# Mutating a nanobody against a fungal kinesin light chain

Our target is a kinesin light chain from Pleosporales, possibly just one domain of the protein: MALYSNGQYKAAEKLDVEVMKARKRVLGDEHPNTLFSMNNLASTYSSQGLWGKAKELQVQVMEARKRVLSDEHPYTLISMNNLAFTLQSQARHEEALALMVHSTQS

Our starting binder is this nanobody: QVQLQESGGGLVQAGGSLRLSCAASGSIFRRDLMGWYRQAPGKEREFVATILWTGNAYYADSVKGRFTISRDNAKNTVYLQMNSLKPEDTAVYYCAVHRTNGGYGLIEDEYWGQGTQVTVSS

In silico complex, binder last:
């Protein structure tokens, strides 16, 4: 938790990746604790503005929850909602970059 | 912190319609998942419908084509329009809000209304 303050994102990312990899090996890709670790890493990427990396993990979590729980399970629905937020943030960022490129070319 | 008030339930003949409302008070976040559940006597509570903040709606198979969920974000209110009602729809209908802890993780808080009775007579 405290690892997210004052530019400590790289240390938090490294820890999150190590935890996720260990849980994948020990528990499997679709185990609830593995999915929790993937959500934590996605949150770390979102804090850095790395929307594409966050999206990649969130899609994997959402698809796993659809298979294990159901499309209608609250955790699956939350995953869909969180992914919608990330896609919107990515689209706004890409739109802003496109405007910057256009401005420098005019 | 979040209080939910359902209204609009009642007794209706098979084939009839009802519109349920759920007004939320307190702090509601855009990431909060709002939806409807129902519980018939002797049965477990089951999912009915949910609506994402983006406007996309999802329904249980048993109600698709008959029920419509909608949301008024300015009023923090969700609605459930129930058409072509069947005796099997008889239940207490609950509004629910599911909240995460601010990340993409687990649901940390669940808020439920007290429920509104819907009775469909044959």
């Amino acid at each position: 938790m405290a690892l997210y303050s004052n530019g400590q994102y790289k240390a938090a990312e490294k820890l999150d990746v190590e935890v996720m990899k260990a849980r994948k090996r020990v528990l499997g890709d679709e185990h609830p604790n593995t999915l929790f670790s993937m959500n934590n890493l996605a949150s770390t990427y979102s804090s850095q503005g790395l929307w594409g990396k966050a999206k990649e993990l969130q899609v994997q979590v959402m698809e796993a929850r659809k298979r294990v729980l159901s499309d209608e399970h609250p955790y699956t629905l939350i995953s869909m909602n969180n992914l919608a937020f990330t896609l919107q943030s990515q689209a706004r960022h890409e739109e802003a970059l496109a405007l910057m490129v256009h401005s420098t070319q005019s | 912190q979040v209080q939910l008030q359902e209204s609009g339930g009642g007794l209706v003949q098979a084939g009839g319609s009802l519109r349920l409302s759920c007004a939320a008070s307190g702090s509601i976040f855009r990431r909060d998942l709002m939806g409807w559940y129902r519980q018939a006597p002797g049965k477990e509570r089951e999912f009915v419908a949910t609506i994402l903040w983006t406007g996309n709606a999802y329904y249980a198979d048993s109600v698709k084509g008959r029920f419509t969920i909608s949301r008024d974000n300015a009023k923090n209110t969700v609605y459930l329009q129930m058409n072509s009602l069947k005796p099997e729809d008889t239940a207490v209908y609950y509004c629910a809000v599911h909240r995460t802890n601010g990340g993409y993780g687990l649901i940390e808080d669940e808020y439920w209304g007290q429920g509104t009775q819907v009775t469909v007579s044959s």

The surface we will be discussing is mostly helical. One stretch of the target presents F36, N39, N40 and S43. Another runs from P74 to R92, just after the loop residues D71 and E72, and mixes hydrophobic side chains with polar ones such as N81, N82 and Q88.

Every structure and binding effect here is computed, and none is measured. Each step mutates the best design so far, which we call the template, and is compared with it. Residues are numbered sequentially along each chain, without an antibody numbering scheme.

## L52N/Y104P

L52N/Y104P seems, in the prediction, to diminish affinity. The binder trades a CDR2 leucine for a polar amide and a CDR3 tyrosine for a proline, which restricts the backbone. Neither the starting design nor this variant can be placed reliably on the target, so we have no contacts to explain the drop. We keep the starting design.

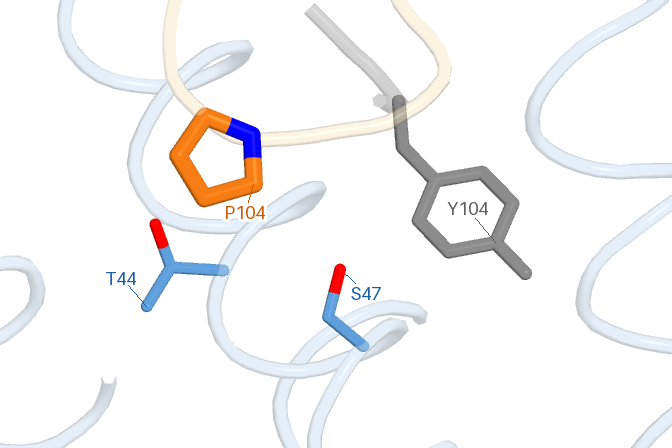
Y104P near target T44 and S47, with the old binder laid onto the new pose; the old side chain is gray, the new one orange and the target's residues blue. The close-ups each come from a single predicted structure, whose polar contacts are dashed; the text goes by what most predictions agree on, which may be fewer bonds.

## R31D/L33S

If R31D/L33S were made, binding would probably be compromised. Both mutations lie in CDR1: one reverses a charge, and the other swaps a hydrophobic side chain for a small polar one. The binding position remains uncertain, so we cannot say which matters, and neither is kept.

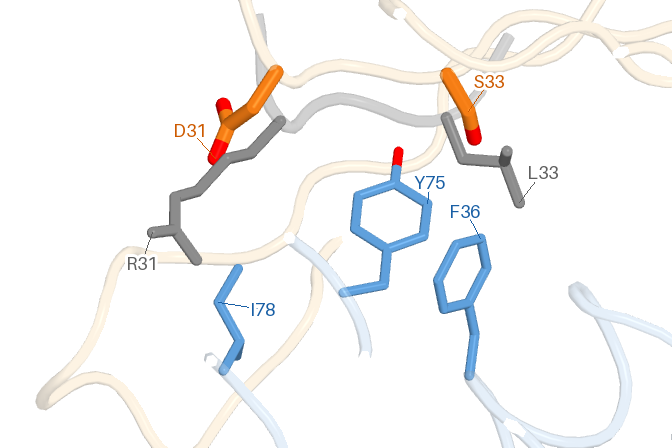
R31D/L33S near target F36, Y75 and I78, with the old binder laid onto the new pose.

## H98L

With H98L, the modelled complex seems about as tightly bound as before. A polar ring in CDR3 becomes an aliphatic side chain, but there is still no dependable arrangement of the two proteins to inspect. The template stays as it is.

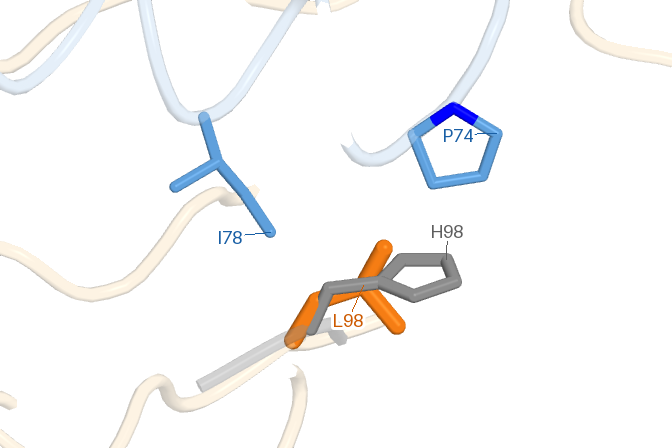
H98L beside target P74 and I78.

## R30Y/D32F/Y104F/L106Y

The R30Y/D32F/Y104F/L106Y variant is predicted to bind worse. Two charged CDR1 residues become aromatic, while CDR3 loses a hydroxyl at 104 and gains a ring at 106. Aromatic rings can bury plenty of surface, but here they bring no well-defined complex, and the cause of the decline is unclear. We set all four aside.

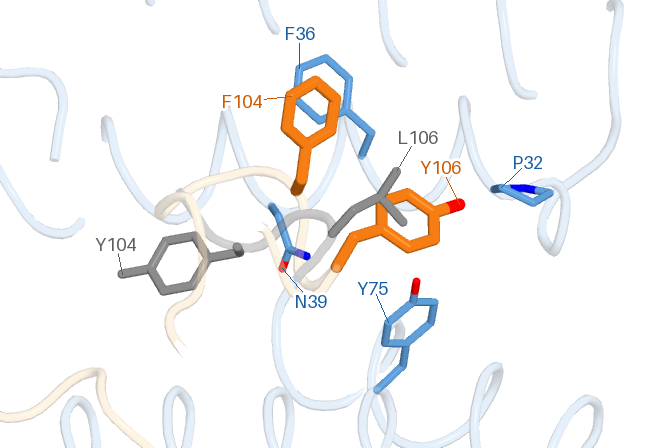
Y104F and L106Y near target P32, F36, N39 and Y75, with the old binder laid onto the new pose.

## W53Y

W53Y seems to enhance predicted affinity, and for the first time we have a credible complex. The new CDR2 tyrosine lies against target F85 and Q88, and its backbone forms a hydrogen bond with target N81.

Tryptophan has the same backbone groups, so the difference presumably lies in fit: a smaller ring may let the loop settle close enough to the helix to make that bond. This variant becomes the template.

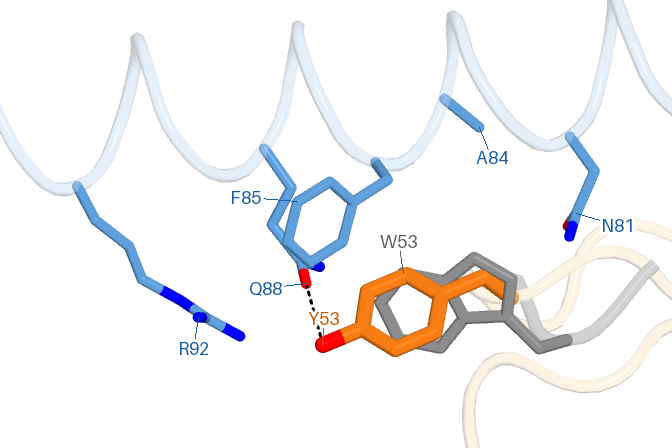
W53Y among target N81, A84, F85, Q88 and R92.

## L52N/L106M

If L52N/L106M were made, binding would probably be severely compromised. In the template, binder L52 rests against target N81, and L106 in CDR3 against target F36 and N40. After the mutations, the binder no longer has a clear position.

An amide at 52 may be costly to bury where leucine sat, and a flexible methionine may fit less snugly at 106. L52N has now featured in two weaker variants, though never alone. Both leucines stay.

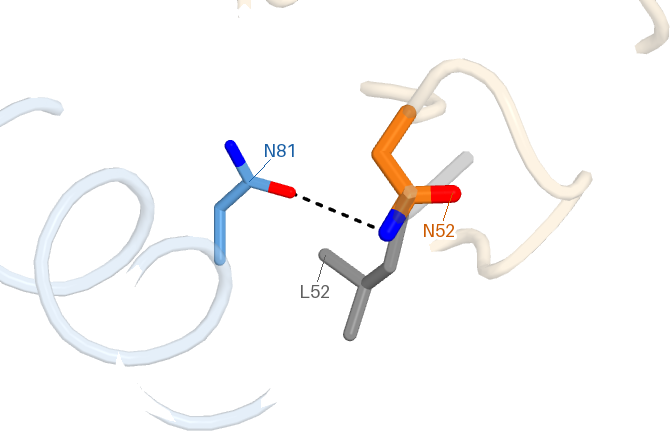
L52N beside target N81.

## Y53P/G103P/Y104K/G105L

With Y53P/G103P/Y104K/G105L, the modelled complex seems far more loosely bound. Proline at 53 removes the ring that met target F85 and Q88, along with the backbone NH. In CDR3, residues 103 to 105 only brush the target around F36, N39 and S43, but replacing both glycines may prevent the loop from taking its shape.

Any of these could explain why the binder loses its defined position. We carry none forward.

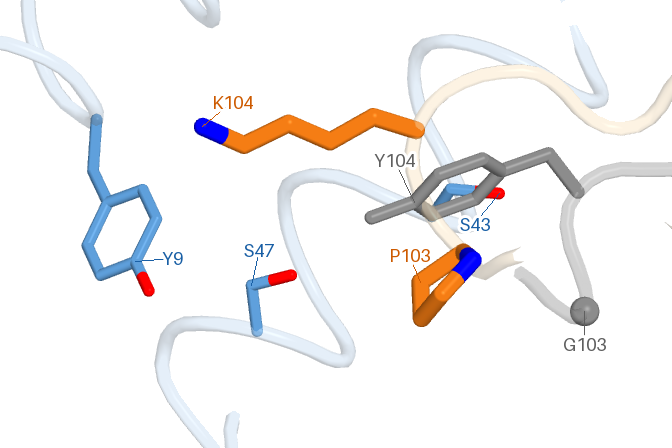
G103P and Y104K near target Y9, S43 and S47, with the variant laid onto the earlier design's pose.

## T54N

The T54N variant is predicted to bind better. Locally, little changes: the CDR2 asparagine sits against target A84, just as the threonine did. Further away, binder R31 gains a hydrogen bond to target N82, while binder E108 loses its contact with target Y75.

Asparagine tolerates turn conformations that suit the β-branched threonine poorly, so one reading is that the loop relaxes and the binder seats a little differently. N54 joins the template.

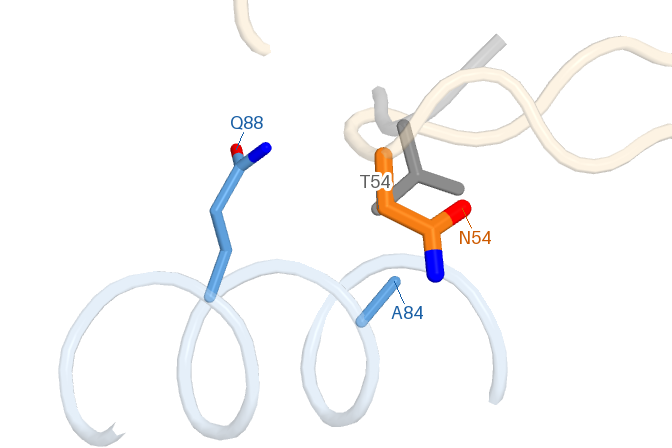
T54N beside target A84 and Q88.

## Y58F/H98L/Y104F/I107L

Y58F/H98L/Y104F/I107L seems to enhance affinity in the model. In CDR2, F58 keeps the tyrosine's contacts with target D71 and L77 and adds M80. In CDR3, L98 sits firmly against target P74, where histidine only grazed P74 and I78. Both changes put less polar side chains against hydrophobic surface, which may help.

There are losses too. F104 retains target N40 but, in this model, gives up F36 and a backbone hydrogen bond to N39. L107 holds target Y75 and I78 but leaves P74, and binder L33 loses I78. We cannot credit any one mutation; H98L alone was roughly neutral, although in a design with no settled position. All four enter the template.

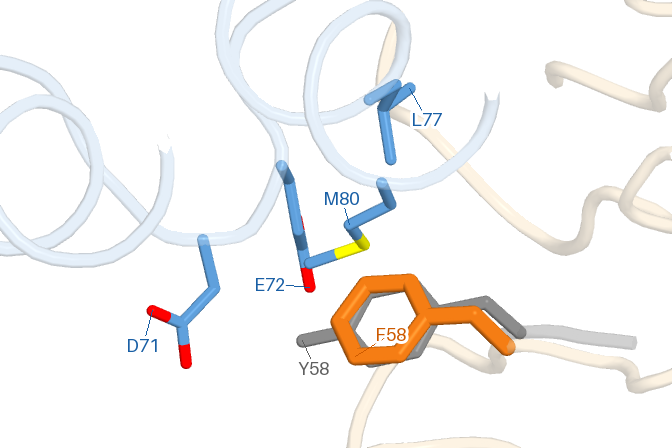
Y58F among target D71, E72, L77 and M80.

## R31P/G105S/L106D/L107I

If R31P/G105S/L106D/L107I were made, we would expect binding to be badly compromised. Binder R31 has been hydrogen bonding to target N81 through its backbone, bonding to N82 as well, and leaning on F85. Proline has neither arginine's reach nor a backbone NH.

Meanwhile, aspartate puts a charge where L106 met target F36, serine adds bulk at the lightly touching G105, and isoleucine reshapes the side chain facing target Y75 and I78. The proline and aspartate are plausible culprits, but the variant gives no trustworthy structure to check. The template is unchanged.

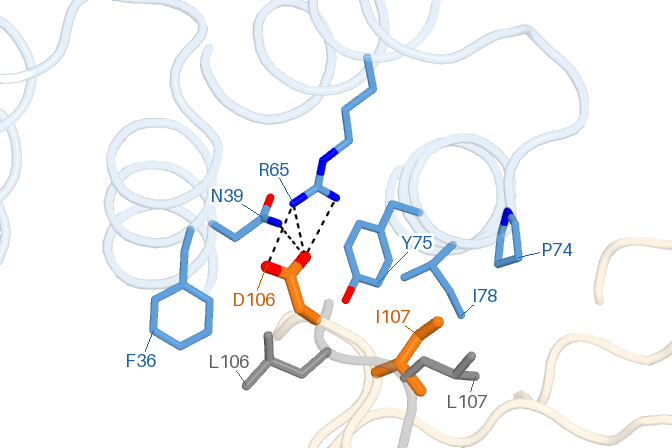
L106D and L107I near target F36, N39, R65, P74, Y75 and I78.

## L98N

With L98N, the predicted complex seems much more loosely bound. Binder L98 was in contact with target P74, and with asparagine there the binder cannot be placed with any assurance.

This is an informative comparison, because the two side chains are similar in size and differ mainly in polarity. A proline ring offers an amide no hydrogen-bonding partner, so the position probably prefers a nonpolar residue, even though histidine was tolerated earlier. We keep L98.

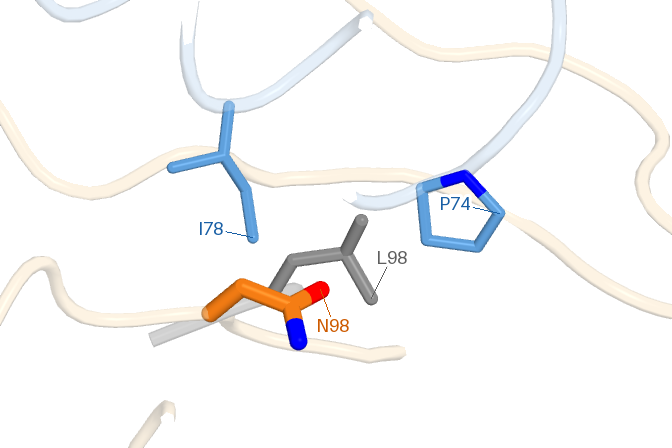
L98N beside target P74 and I78.

## L33W

The L33W variant is predicted to bind far worse. Leucine at this CDR1 position touches target L77 and N81; tryptophan keeps only L77. The effect also spreads, as binder R31 loses its hydrogen bond to target N82 and binder F104 comes away from target N40.

The indole is probably too large for the space and nudges the neighbouring loops out of place. L33 stays.

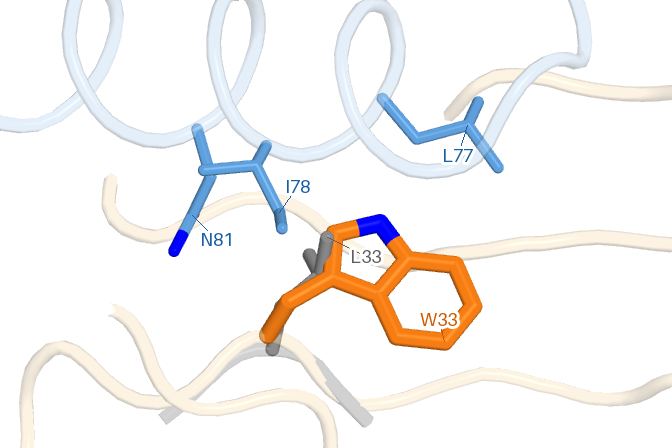
L33W beside target L77, I78 and N81.

## N54E

N54E seems to diminish predicted affinity sharply. Binder N54 lies against target A84 and Q88 in the current template. Glutamate makes no lasting contact, and the whole binder adopts a different position on the target.

Threonine and asparagine are both short and neutral, so glutamate's length or charge may be the trouble, although the rearrangement makes that hard to judge. We retain N54.

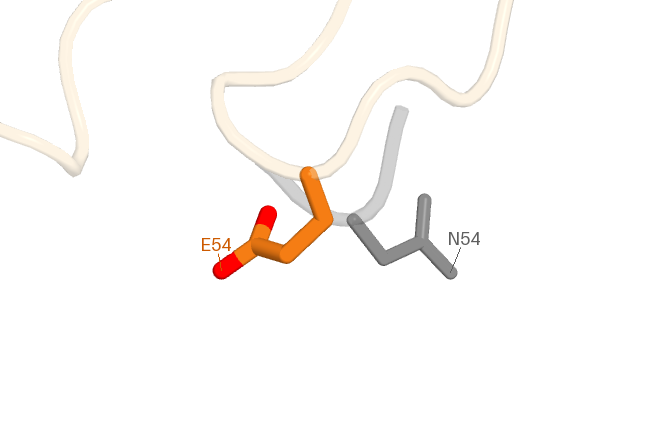
N54E, with the old binder laid onto the new pose and no target residue close enough to be drawn.

## Y53F/L106Y

If Y53F/L106Y were made, binding would probably be greatly compromised. F53 reproduces the tyrosine's contacts: the backbone hydrogen bond to target N81 and the packing against A84, F85 and Q88. Y106, however, only skims target F36, which leucine met squarely.

The visible loss is therefore at 106, where a rigid ring may fit poorly. Still, the mutations came together, so we cannot rule out a role for the hydroxyl of Y53. Neither is adopted.

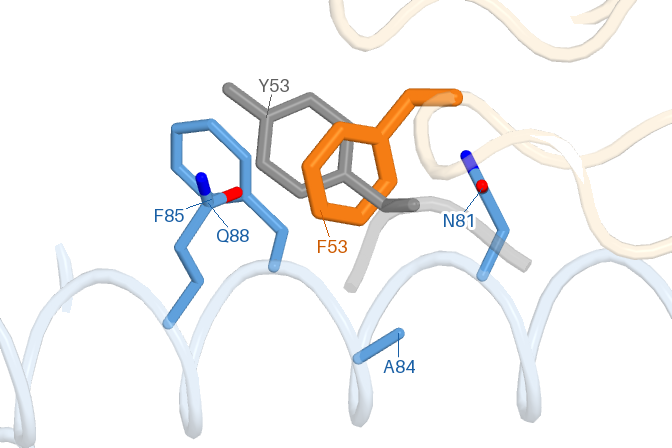
Y53F among target N81, A84, F85 and Q88.

## T50F/L107I

With T50F/L107I, the modelled complex seems far more loosely bound. Binder T50, in CDR2, just reaches target L77, while L107 lies against target Y75 and I78. The variant has no reliable binding position.

Isoleucine occupied 107 in earlier templates that docked credibly, so suspicion falls more on phenylalanine, which may overcrowd the space near L77. That remains an inference, and both mutations are dropped.

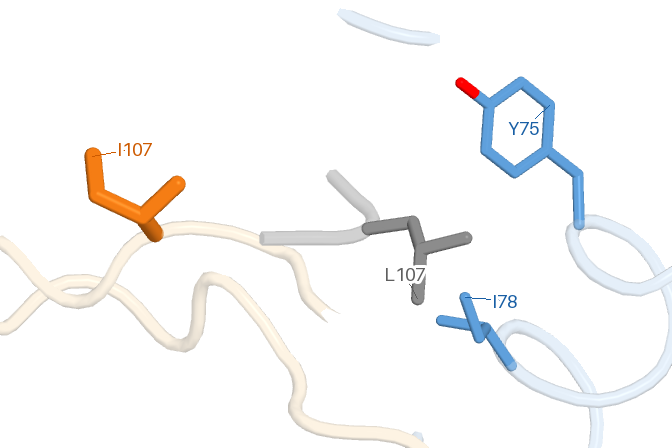
L107I near target Y75 and I78, with the variant laid onto the earlier design's pose.

## A57P/E108K

The A57P/E108K variant is predicted to bind better. Neither position makes a persistent contact with the target, before or after, so contacts do not explain the gain.

Proline might stiffen CDR2 in a useful shape, and the charge reversal in CDR3 might suit a target with acidic residues such as D71 and E72 in its site. We cannot separate these possibilities. Both mutations pass into the template.

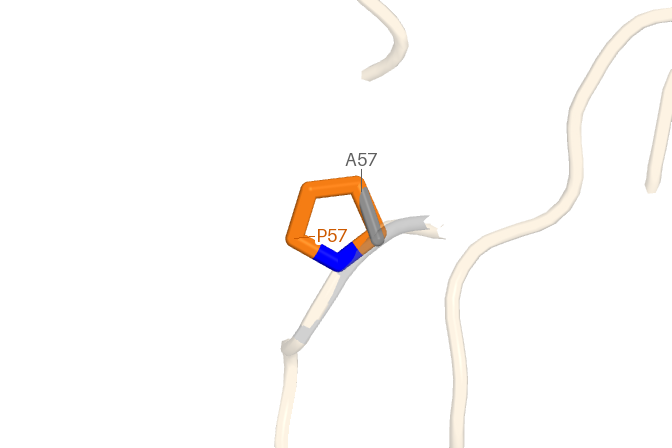
A57P, with no target residue close enough to be drawn.

## D32H/L33Y/F104M/G105L

D32H/L33Y/F104M/G105L seems to diminish modelled affinity greatly. Binder D32 has no regular partner on the target, but the other three positions do. L33 meets target L77 and N81. F104 now rests on target S43 and makes a backbone hydrogen bond to N39, and G105 lies lightly against target N39, Y75, I78 and N82.

The variant loses its defined position. Tyrosine at 33 may repeat the crowding we suspected with tryptophan, and leucine may not fit where glycine passes so near the target. We keep the template.

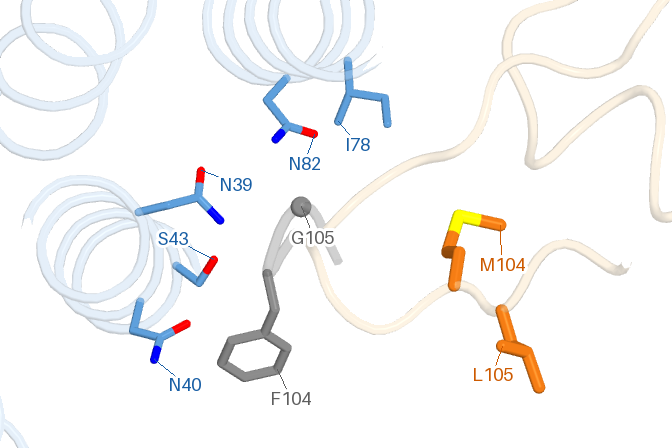
F104M and G105L near target N39, N40, S43, I78 and N82, with the variant laid onto the earlier design's pose.

## L107V

If L107V were made, binding would probably be more or less untouched. Valine keeps the contacts with target Y75 and I78 and adds P74. Elsewhere, binder L33 picks up target I78, and binder L106 picks up Y75.

These additions bring no clear predicted benefit, which suggests that the patch accepts several aliphatic shapes. The template keeps L107.

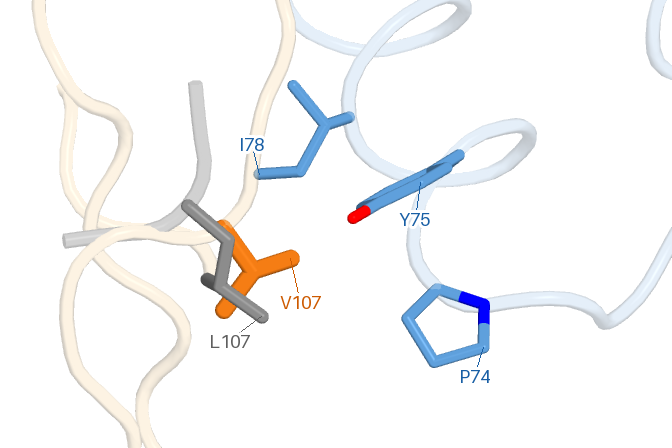
L107V beside target P74, Y75 and I78.

## The resulting design

The best design overall carries W53Y/T54N/A57P/Y58F/H98L/Y104F/I107L/E108K: QVQLQESGGGLVQAGGSLRLSCAASGSIFRRDLMGWYRQAPGKEREFVATILYNGNPFYADSVKGRFTISRDNAKNTVYLQMNSLKPEDTAVYYCAVLRTNGGFGLLKDEYWGQGTQVTVSS

It is predicted to bind far better than the starting nanobody, although confidence in its modelled interface is only moderate.

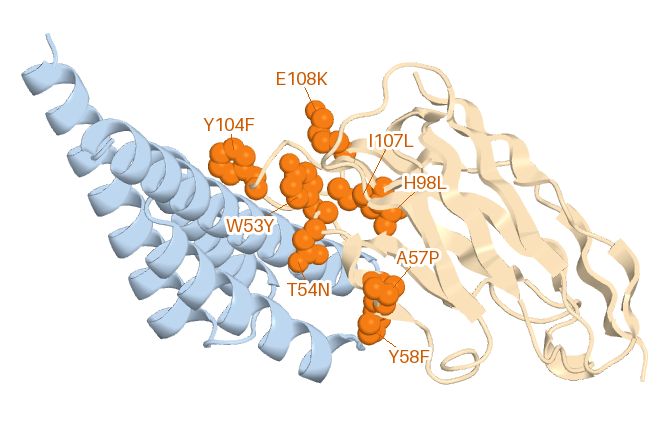
The whole final complex, with the target pale blue, the binder pale orange and the side chains that differ from the start as orange spheres.

## What this target wants from a binder

The predictions favor a binder that gathers around target N81. Binder R31 and Y53 both make backbone hydrogen bonds to it, and L33 and L52 press against it. R31 also bonds to target N82, so its long polar side chain looks worth keeping. At 53, tyrosine is preferred to tryptophan for covering target A84, F85 and Q88, and at 54, a short, neutral asparagine does best of the residues tried.

Around that centre, the predictions favor hydrophobic side chains of fitting size. Binder F58 and framework F47 cover target L77, L98 meets P74, and an aliphatic residue at 107 meets Y75 and I78, with T100 also on I78. On the other helical stretch, L106 lies against target F36, and the backbone of G103 and F104 hydrogen bonds to N39, with G103 also bonding to S43. P57 and K108 are favored as a pair, without direct contact.

The clearest things to avoid, judging from single mutations in the models, are tryptophan at 33, glutamate at 54 and asparagine at 98. Combined mutations warn more tentatively against bulk at 50, polarity at 52, proline at 31 or 53, and replacing G103, G105 or L106.